The target is a cupredoxin domain-containing protein from Actinomycetes, possibly just one domain of it.

Target sequence: MTITVHVGAVVTWTNADQDSHTVTSVPPASQLQSPALNTSGVYRHTFTAAGTYAYLCTIHPFMTGTVVVTR

Starting antibody Fv, numbered sequentially along each chain: VH: EVQLQQSGPELVKPGASVKMSCKASGYTSTTDFMHWVKQKPGQGLEWIGYINLSYGTIKYNEKFKGKATLTSDKSSSTAYMELSSLTSEDSAVYYCARGLALEYWGQGTLVTVSA VL: DIVMTQSPATLSVTPGDRVSLSCRASQSIIVFLHWYRQKSHESPRLLIKYATVLESGIPSRFSGSGSGSDFTLSINSVEPEDVGVYYCQNTYGSSLTFGSGTKLEIK

Predicted complex (target, then binder):
Amino acid sequence: MTITVHVGAVVTWTNADQDSHTVTSVPPASQLQSPALNTSGVYRHTFTAAGTYAYLCTIHPFMTGTVVVTR
Amino acid sequence: EVQLQQSGPELVKPGASVKMSCKASGYTSTTDFMHWVKQKPGQGLEWIGYINLSYGTIKYNEKFKGKATLTSDKSSSTAYMELSSLTSEDSAVYYCARGLALEYWGQGTLVTVSA
Amino acid sequence: DIVMTQSPATLSVTPGDRVSLSCRASQSIIVFLHWYRQKSHESPRLLIKYATVLESGIPSRFSGSGSGSDFTLSINSVEPEDVGVYYCQNTYGSSLTFGSGTKLEIK
């Protein structure tokens, strides 16, 4: 899933699944490092720099996403 | 220092099944994916599937559904792959590899299918 | 399935040369691309993960670049020990496909 936001946005991830998930930056990036999120668990991050930020679930690695941050 | 020790070579007849093992040591993390990879002599690499040693979830390459069966023993950190209905096309070295980016590889198990 | 196309198939070089190996995906895989080297009679070894990240213990002469569908592995000064077959692999899709490999030889 890809979403686009402006610099300064706070992005919220909510686990709606029964399975646990993480929101973890793809190296070399390290900005996203959620713990395991159980059902209804929430992770938030404020993006302060423009760029493209890829992430995955470290439990289900084919579950990937991207946040595009624009000025 | 992660080490992956695979079971020894197998010489088997067409139509039989073979089960091989891959034991992991020196590693316990939330990224416990064990992948299996096929390499026919003189050829490239082909991904078979993975099993998550912690959660037991499995994903197969569609080509290998019905050919390969992945299982694991969480208590011994050992993954297994069984190949069924063997033909000469199954003659290959089979590697296990661990991690999200296949960071650690076993030494390979040679399977030879011969009449 | 995502097809990974590697070129050239064979690359013959002199020690000290700078070389580049190409890997192209049939659709965008963002940065979910890894590079491995397989020396004769050995298991593959991870060199670069997520397109650009050098794996621990791999010499700094190796580097990776690219994103989307076009990726490059570079060796800035080839050494004799670098002989082998280099594979790229996608881990973005549901079938984790490898390229066909580039064989690196020393003249």

All structures and binding effects described here are computed predictions, not experimental findings.

With the starting design as the reference, is predicted binding better after VH Y50M + VL V53L?

Result: Not better; about the same. In CDR-H2, VH Y50 lies against target F62, and methionine keeps that contact while also reaching target P61. In CDR-L2, leucine at VL 53 trades target P28 for P27. The contacts stay nonpolar, which may explain why little changes. Neither edit is kept.

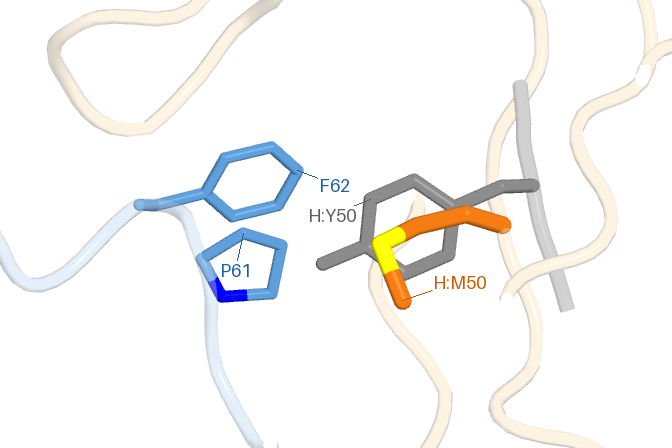
VH Y50M beside target P61 and F62, with the old side chain gray, the new one orange and the target's residues blue. In every panel, a dashed line is a polar contact in that particular model; the description keeps to bonds found in a majority of the models.

What is the predicted effect of VH Y50L + T57V on binding?

Result: Positive. VH L50 still meets target F62. VH T57, also in CDR-H2, has no lasting contact, whereas valine settles against target H60 and F62. Valine is shaped like threonine with a methyl in place of the hydroxyl, which plausibly suits these rings. Nearby, VH N52 gains a hydrogen bond to the backbone of target I59. The credit cannot be divided between the edits, and both enter the reference.

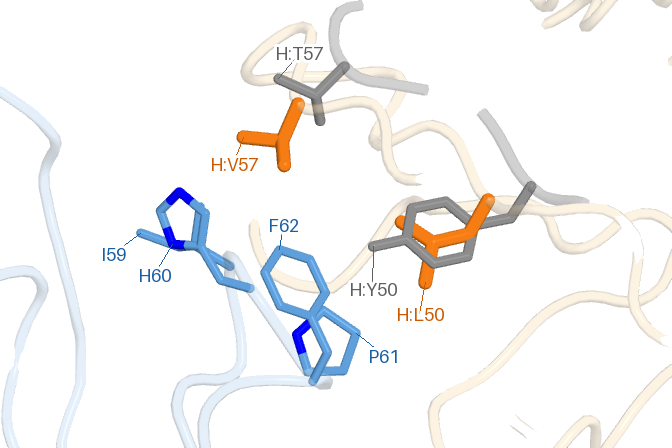
VH T57V and Y50L with target I59, H60, P61 and F62.

Is the VH T30G + VL Y50H candidate expected to hold the target more tightly?

Result: Seemingly not; its grip loosens. Glycine removes the faint contact between VH T30, in CDR-H1, and target T58. Histidine at VL 50, in CDR-L2, meets target V26 and P27 as tyrosine does. Elsewhere, VH L50 gains target P61, but VH L100 loses it, VH V57 loses target F62 and VL V53 loses target P27. These scattered losses suggest a shifted fit, which either edit could cause. The reference stands.

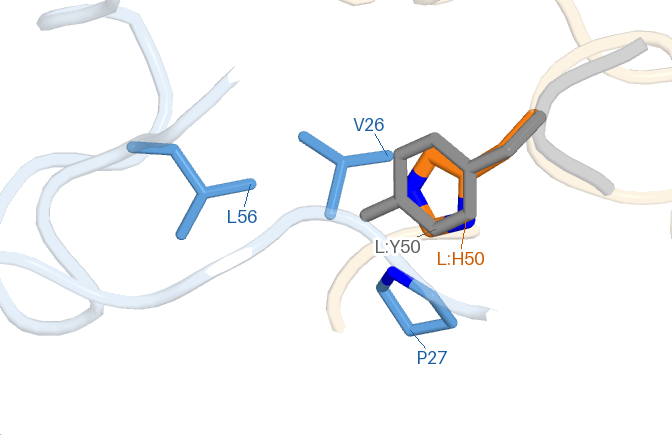
VL Y50H with target V26, P27 and L56.

Is the VH L50N + VL F32L candidate predicted to be a stronger binder than the reference?

Result: No, far weaker. The candidate cannot be placed reliably on the target, so its contacts are unknown. In the reference, VH L50 rests against target F62, and VL F32 in CDR-L1 covers target V26, A54, L56 and T64. A polar amide at the first site and a smaller side chain at the second could each undermine nonpolar packing. Both edits are dropped.

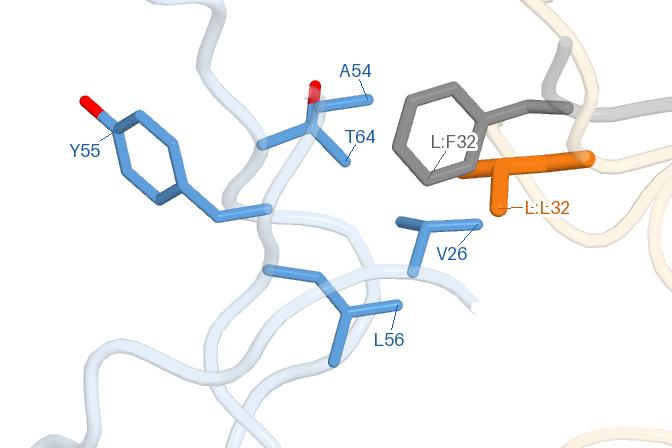
VL F32L with target V26, A54, Y55, L56 and T64.

Is predicted binding better after VH F33M + N52I?

Result: No, it is much worse, and again no trustworthy arrangement of the complex emerges. The edits replace the CDR-H1 ring that lies on target P61 and the amide that bonds to the backbone of target I59. Isoleucine's side chain cannot form that hydrogen bond, a plausible cost, though the methionine may also contribute. Neither is kept.

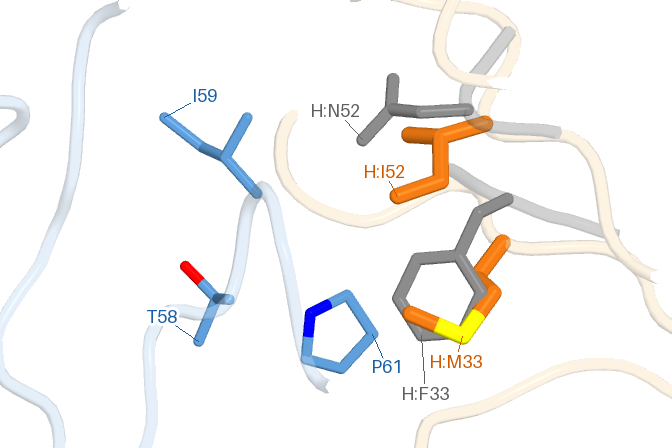
VH F33M and N52I with target T58, I59 and P61.

How does VL S94G affect predicted binding?

Result: Positively. VL S94, in CDR-L3, has no persistent contact, and glycine only grazes target F62. Next door, however, the backbone of VL G93 gains a hydrogen bond to target T64. Glycine allows backbone angles that serine disfavors, so it may let the loop adopt the shape this bond needs. The edit joins the reference.

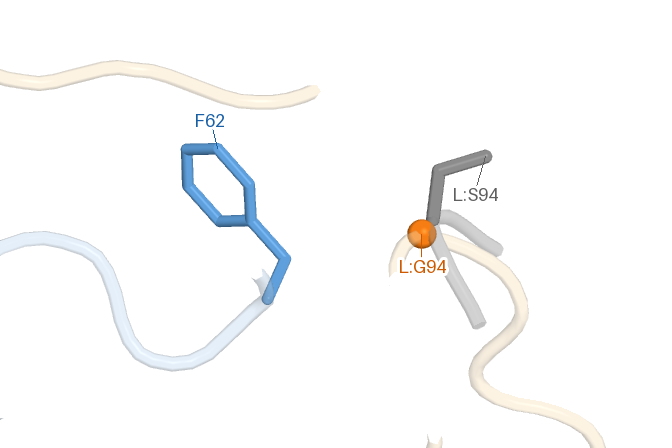
VL S94G near target F62.

Does the candidate with VL Y50H alone hold the target more tightly in the prediction?

Result: Seemingly not; its grip loosens greatly. Histidine still meets target V26 and P27, but VH L100 in CDR-H3 again loses target P61. This time the loss follows from a single edit. A smaller, more polar ring probably covers valine and proline less well, and may change how the two chains sit on the target. The tyrosine stays.

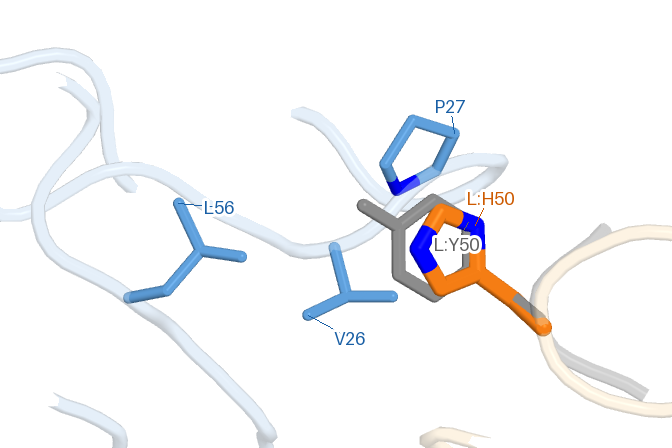
VL Y50H beside target V26, P27 and L56.

Is the VH F33I candidate a stronger predicted binder than the reference?

Result: Yes, far stronger. Phenylalanine and isoleucine both rest against target P61, so the contacts alone do not explain the gain. One possibility is that a compact, branched side chain fits against the proline better than a broad ring does. The edit is carried forward.

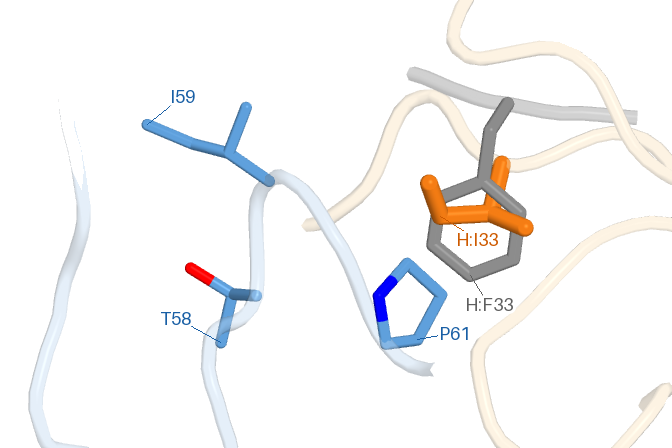
VH F33I with target T58, I59 and P61.

Is binding expected to be better after VH V57A + L100F?

Result: Not better; essentially unchanged. Alanine at VH 57 keeps target H60 but no longer reaches F62. Phenylalanine at VH 100 touches target L56, T58 and P61, just as leucine does. Both positions may tolerate a change in nonpolar bulk, or a gain at one may offset a loss at the other. The reference keeps valine and leucine.

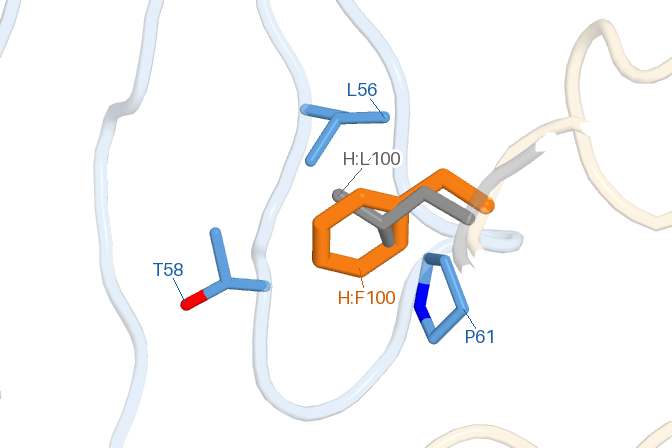
VH L100F with target L56, T58 and P61.

What is the computed effect of VH L50I + VL Y50I on binding?

Result: Strongly negative. VH I50 keeps target F62 and adds P61. VL I50 keeps target V26 but loses P27, as does VL V53. Given the histidine result, losing the tyrosine is a likely cause, since isoleucine is nonpolar but lacks its reach and flat face. A cost from the VH edit cannot be excluded. Both edits are discarded.

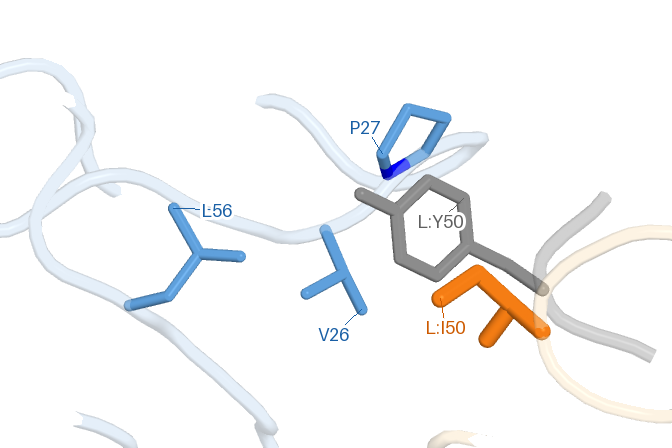
VL Y50I with target V26, P27 and L56.

Is the VH N52D candidate modelled to hold the target more tightly?

Result: Seemingly not; its grip is much looser. The hydrogen bond to the backbone of target I59 disappears, and aspartate only brushes target T58 and I59. The two side chains are almost the same size, but aspartate has a negative charge and lacks the amide NH2. Asparagine therefore probably serves as a donor to a backbone carbonyl, a role that neither aspartate nor isoleucine can fill. It stays.

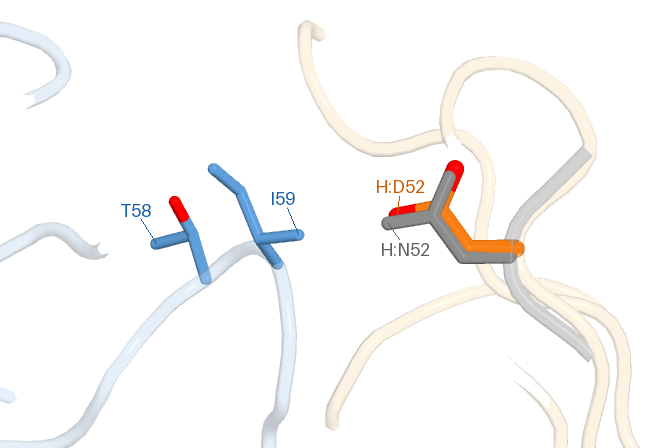
VH N52D with target T58 and I59.

Is the VL F32L + T91S candidate predicted to bind more strongly than the reference?

Result: No, far more weakly. Leucine at VL 32 keeps target V26 and T64 but gives up A54 and L56. Serine at VL 91, in CDR-L3, loses threonine's light touch on target P61 and T64. In addition, VH L100 loses target L56, while VL Y92 and the VL G93 backbone both let go of target T64. Trimming these side chains seems to unsettle the surrounding interface. Both candidates carrying VL F32L fare badly, though neither isolates it. The reference is unchanged.

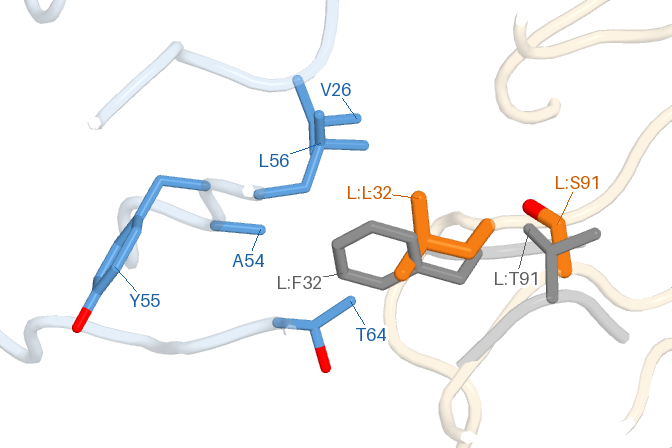
VL F32L and T91S with target V26, A54, Y55, L56 and T64.

Is predicted binding better after VH I33V + Y55T?

Result: No, it is worse. VH V33 still meets target P61, and VH T55 in CDR-H2 still meets target I59. The partners are unchanged, but both side chains are smaller and presumably bury less nonpolar surface. Either or both could be responsible, and neither is kept.

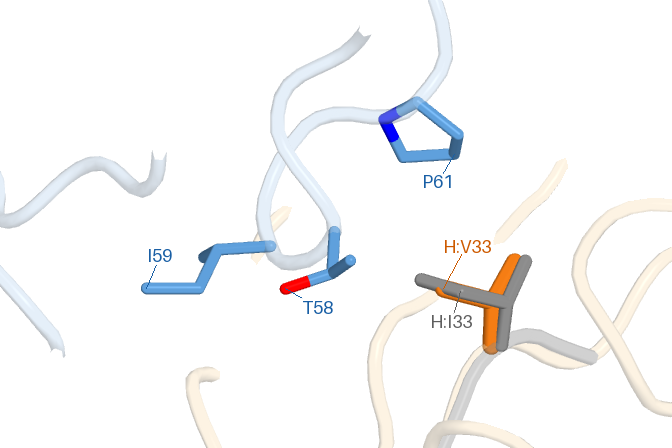
VH I33V with target T58, I59 and P61.

What does VL F32Y do to predicted binding?

Result: Weakens it. Tyrosine retains target V26, A54 and T64 and adds a hydrogen bond to the backbone of target Y55, but loses target L56. Accommodating the hydroxyl may pull the ring off the leucine, and the new bond must also repay the cost of shedding water. Phenylalanine remains.

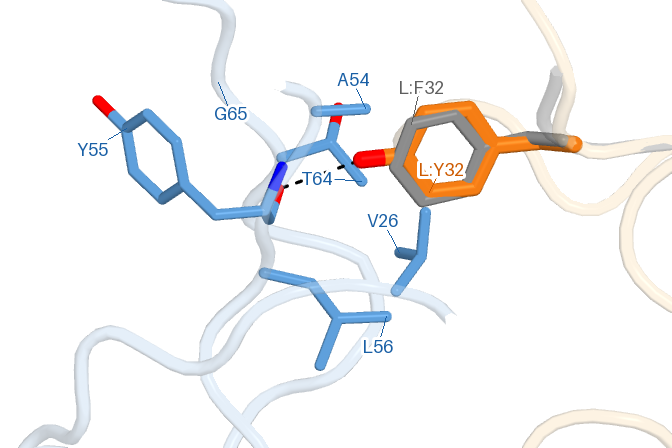
VL F32Y with target V26, A54, Y55, L56, T64 and G65.

Is the VH Y55D candidate expected to hold on more tightly?

Result: Seemingly not; its grip loosens. Tyrosine lies against target I59, whereas aspartate only skims target I59 and H60. VH V57 also loses target F62. A short, charged side chain is probably a poor cover for an exposed isoleucine, so the tyrosine stays.

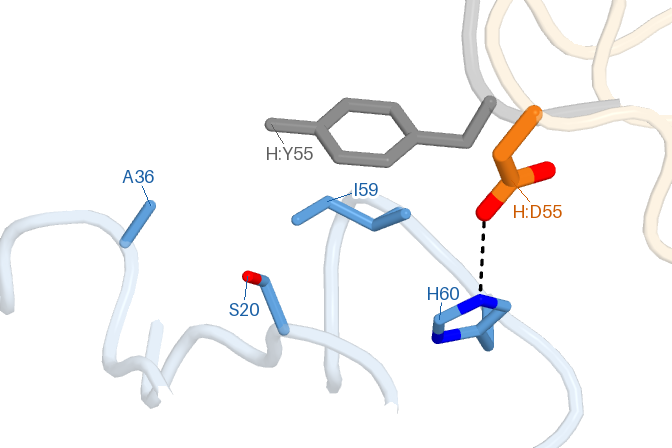
VH Y55D with target S20, A36, I59 and H60.

The best design overall carries VH F33I + Y50L + T57V and VL S94G. It is predicted to bind far better than the start, with a confidently modelled interface.

Final sequence: VH: EVQLQQSGPELVKPGASVKMSCKASGYTSTTDIMHWVKQKPGQGLEWIGLINLSYGVIKYNEKFKGKATLTSDKSSSTAYMELSSLTSEDSAVYYCARGLALEYWGQGTLVTVSA VL: DIVMTQSPATLSVTPGDRVSLSCRASQSIIVFLHWYRQKSHESPRLLIKYATVLESGIPSRFSGSGSGSDFTLSINSVEPEDVGVYYCQNTYGGSLTFGSGTKLEIK

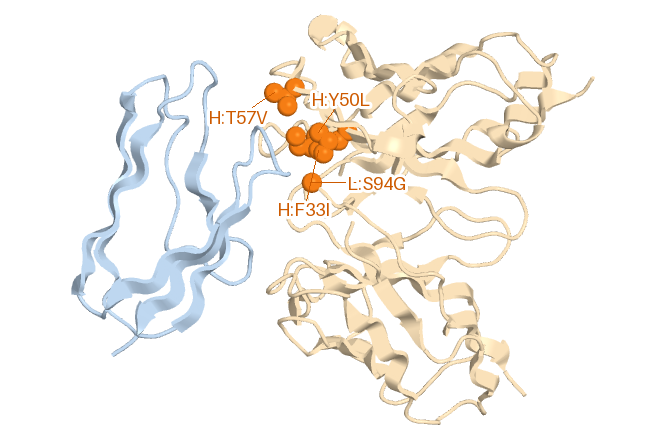
The final complex, with the target pale blue, the binder pale orange and the side chains that differ from the start as orange spheres.

The predictions favor a largely nonpolar binder whose VH embraces the target loop from T58 to F62. That means isoleucine at VH 33 against target P61, tyrosine at VH 55 over target I59, and VH L50, V57 and K59 around target F62. VH L100 spans target L56, T58 and P61, and phenylalanine may be tolerated there. On VL, they favor F32 across target V26, A54, L56 and T64, and Y50 against target V26 and P27, with V53 beside target P27 and P28.

The favored polar contacts are specific: VH N52 bonds to the backbone of target I59, and glycine at VL 94 appears to let the VL G93 backbone bond to target T64, which VL Y92 also touches. The predictions argue against aspartate at VH 52 or 55, smaller replacements for the rings at VL 32 and 50, and a hydroxyl at VL 32 that gains a hydrogen bond at the expense of nonpolar contact.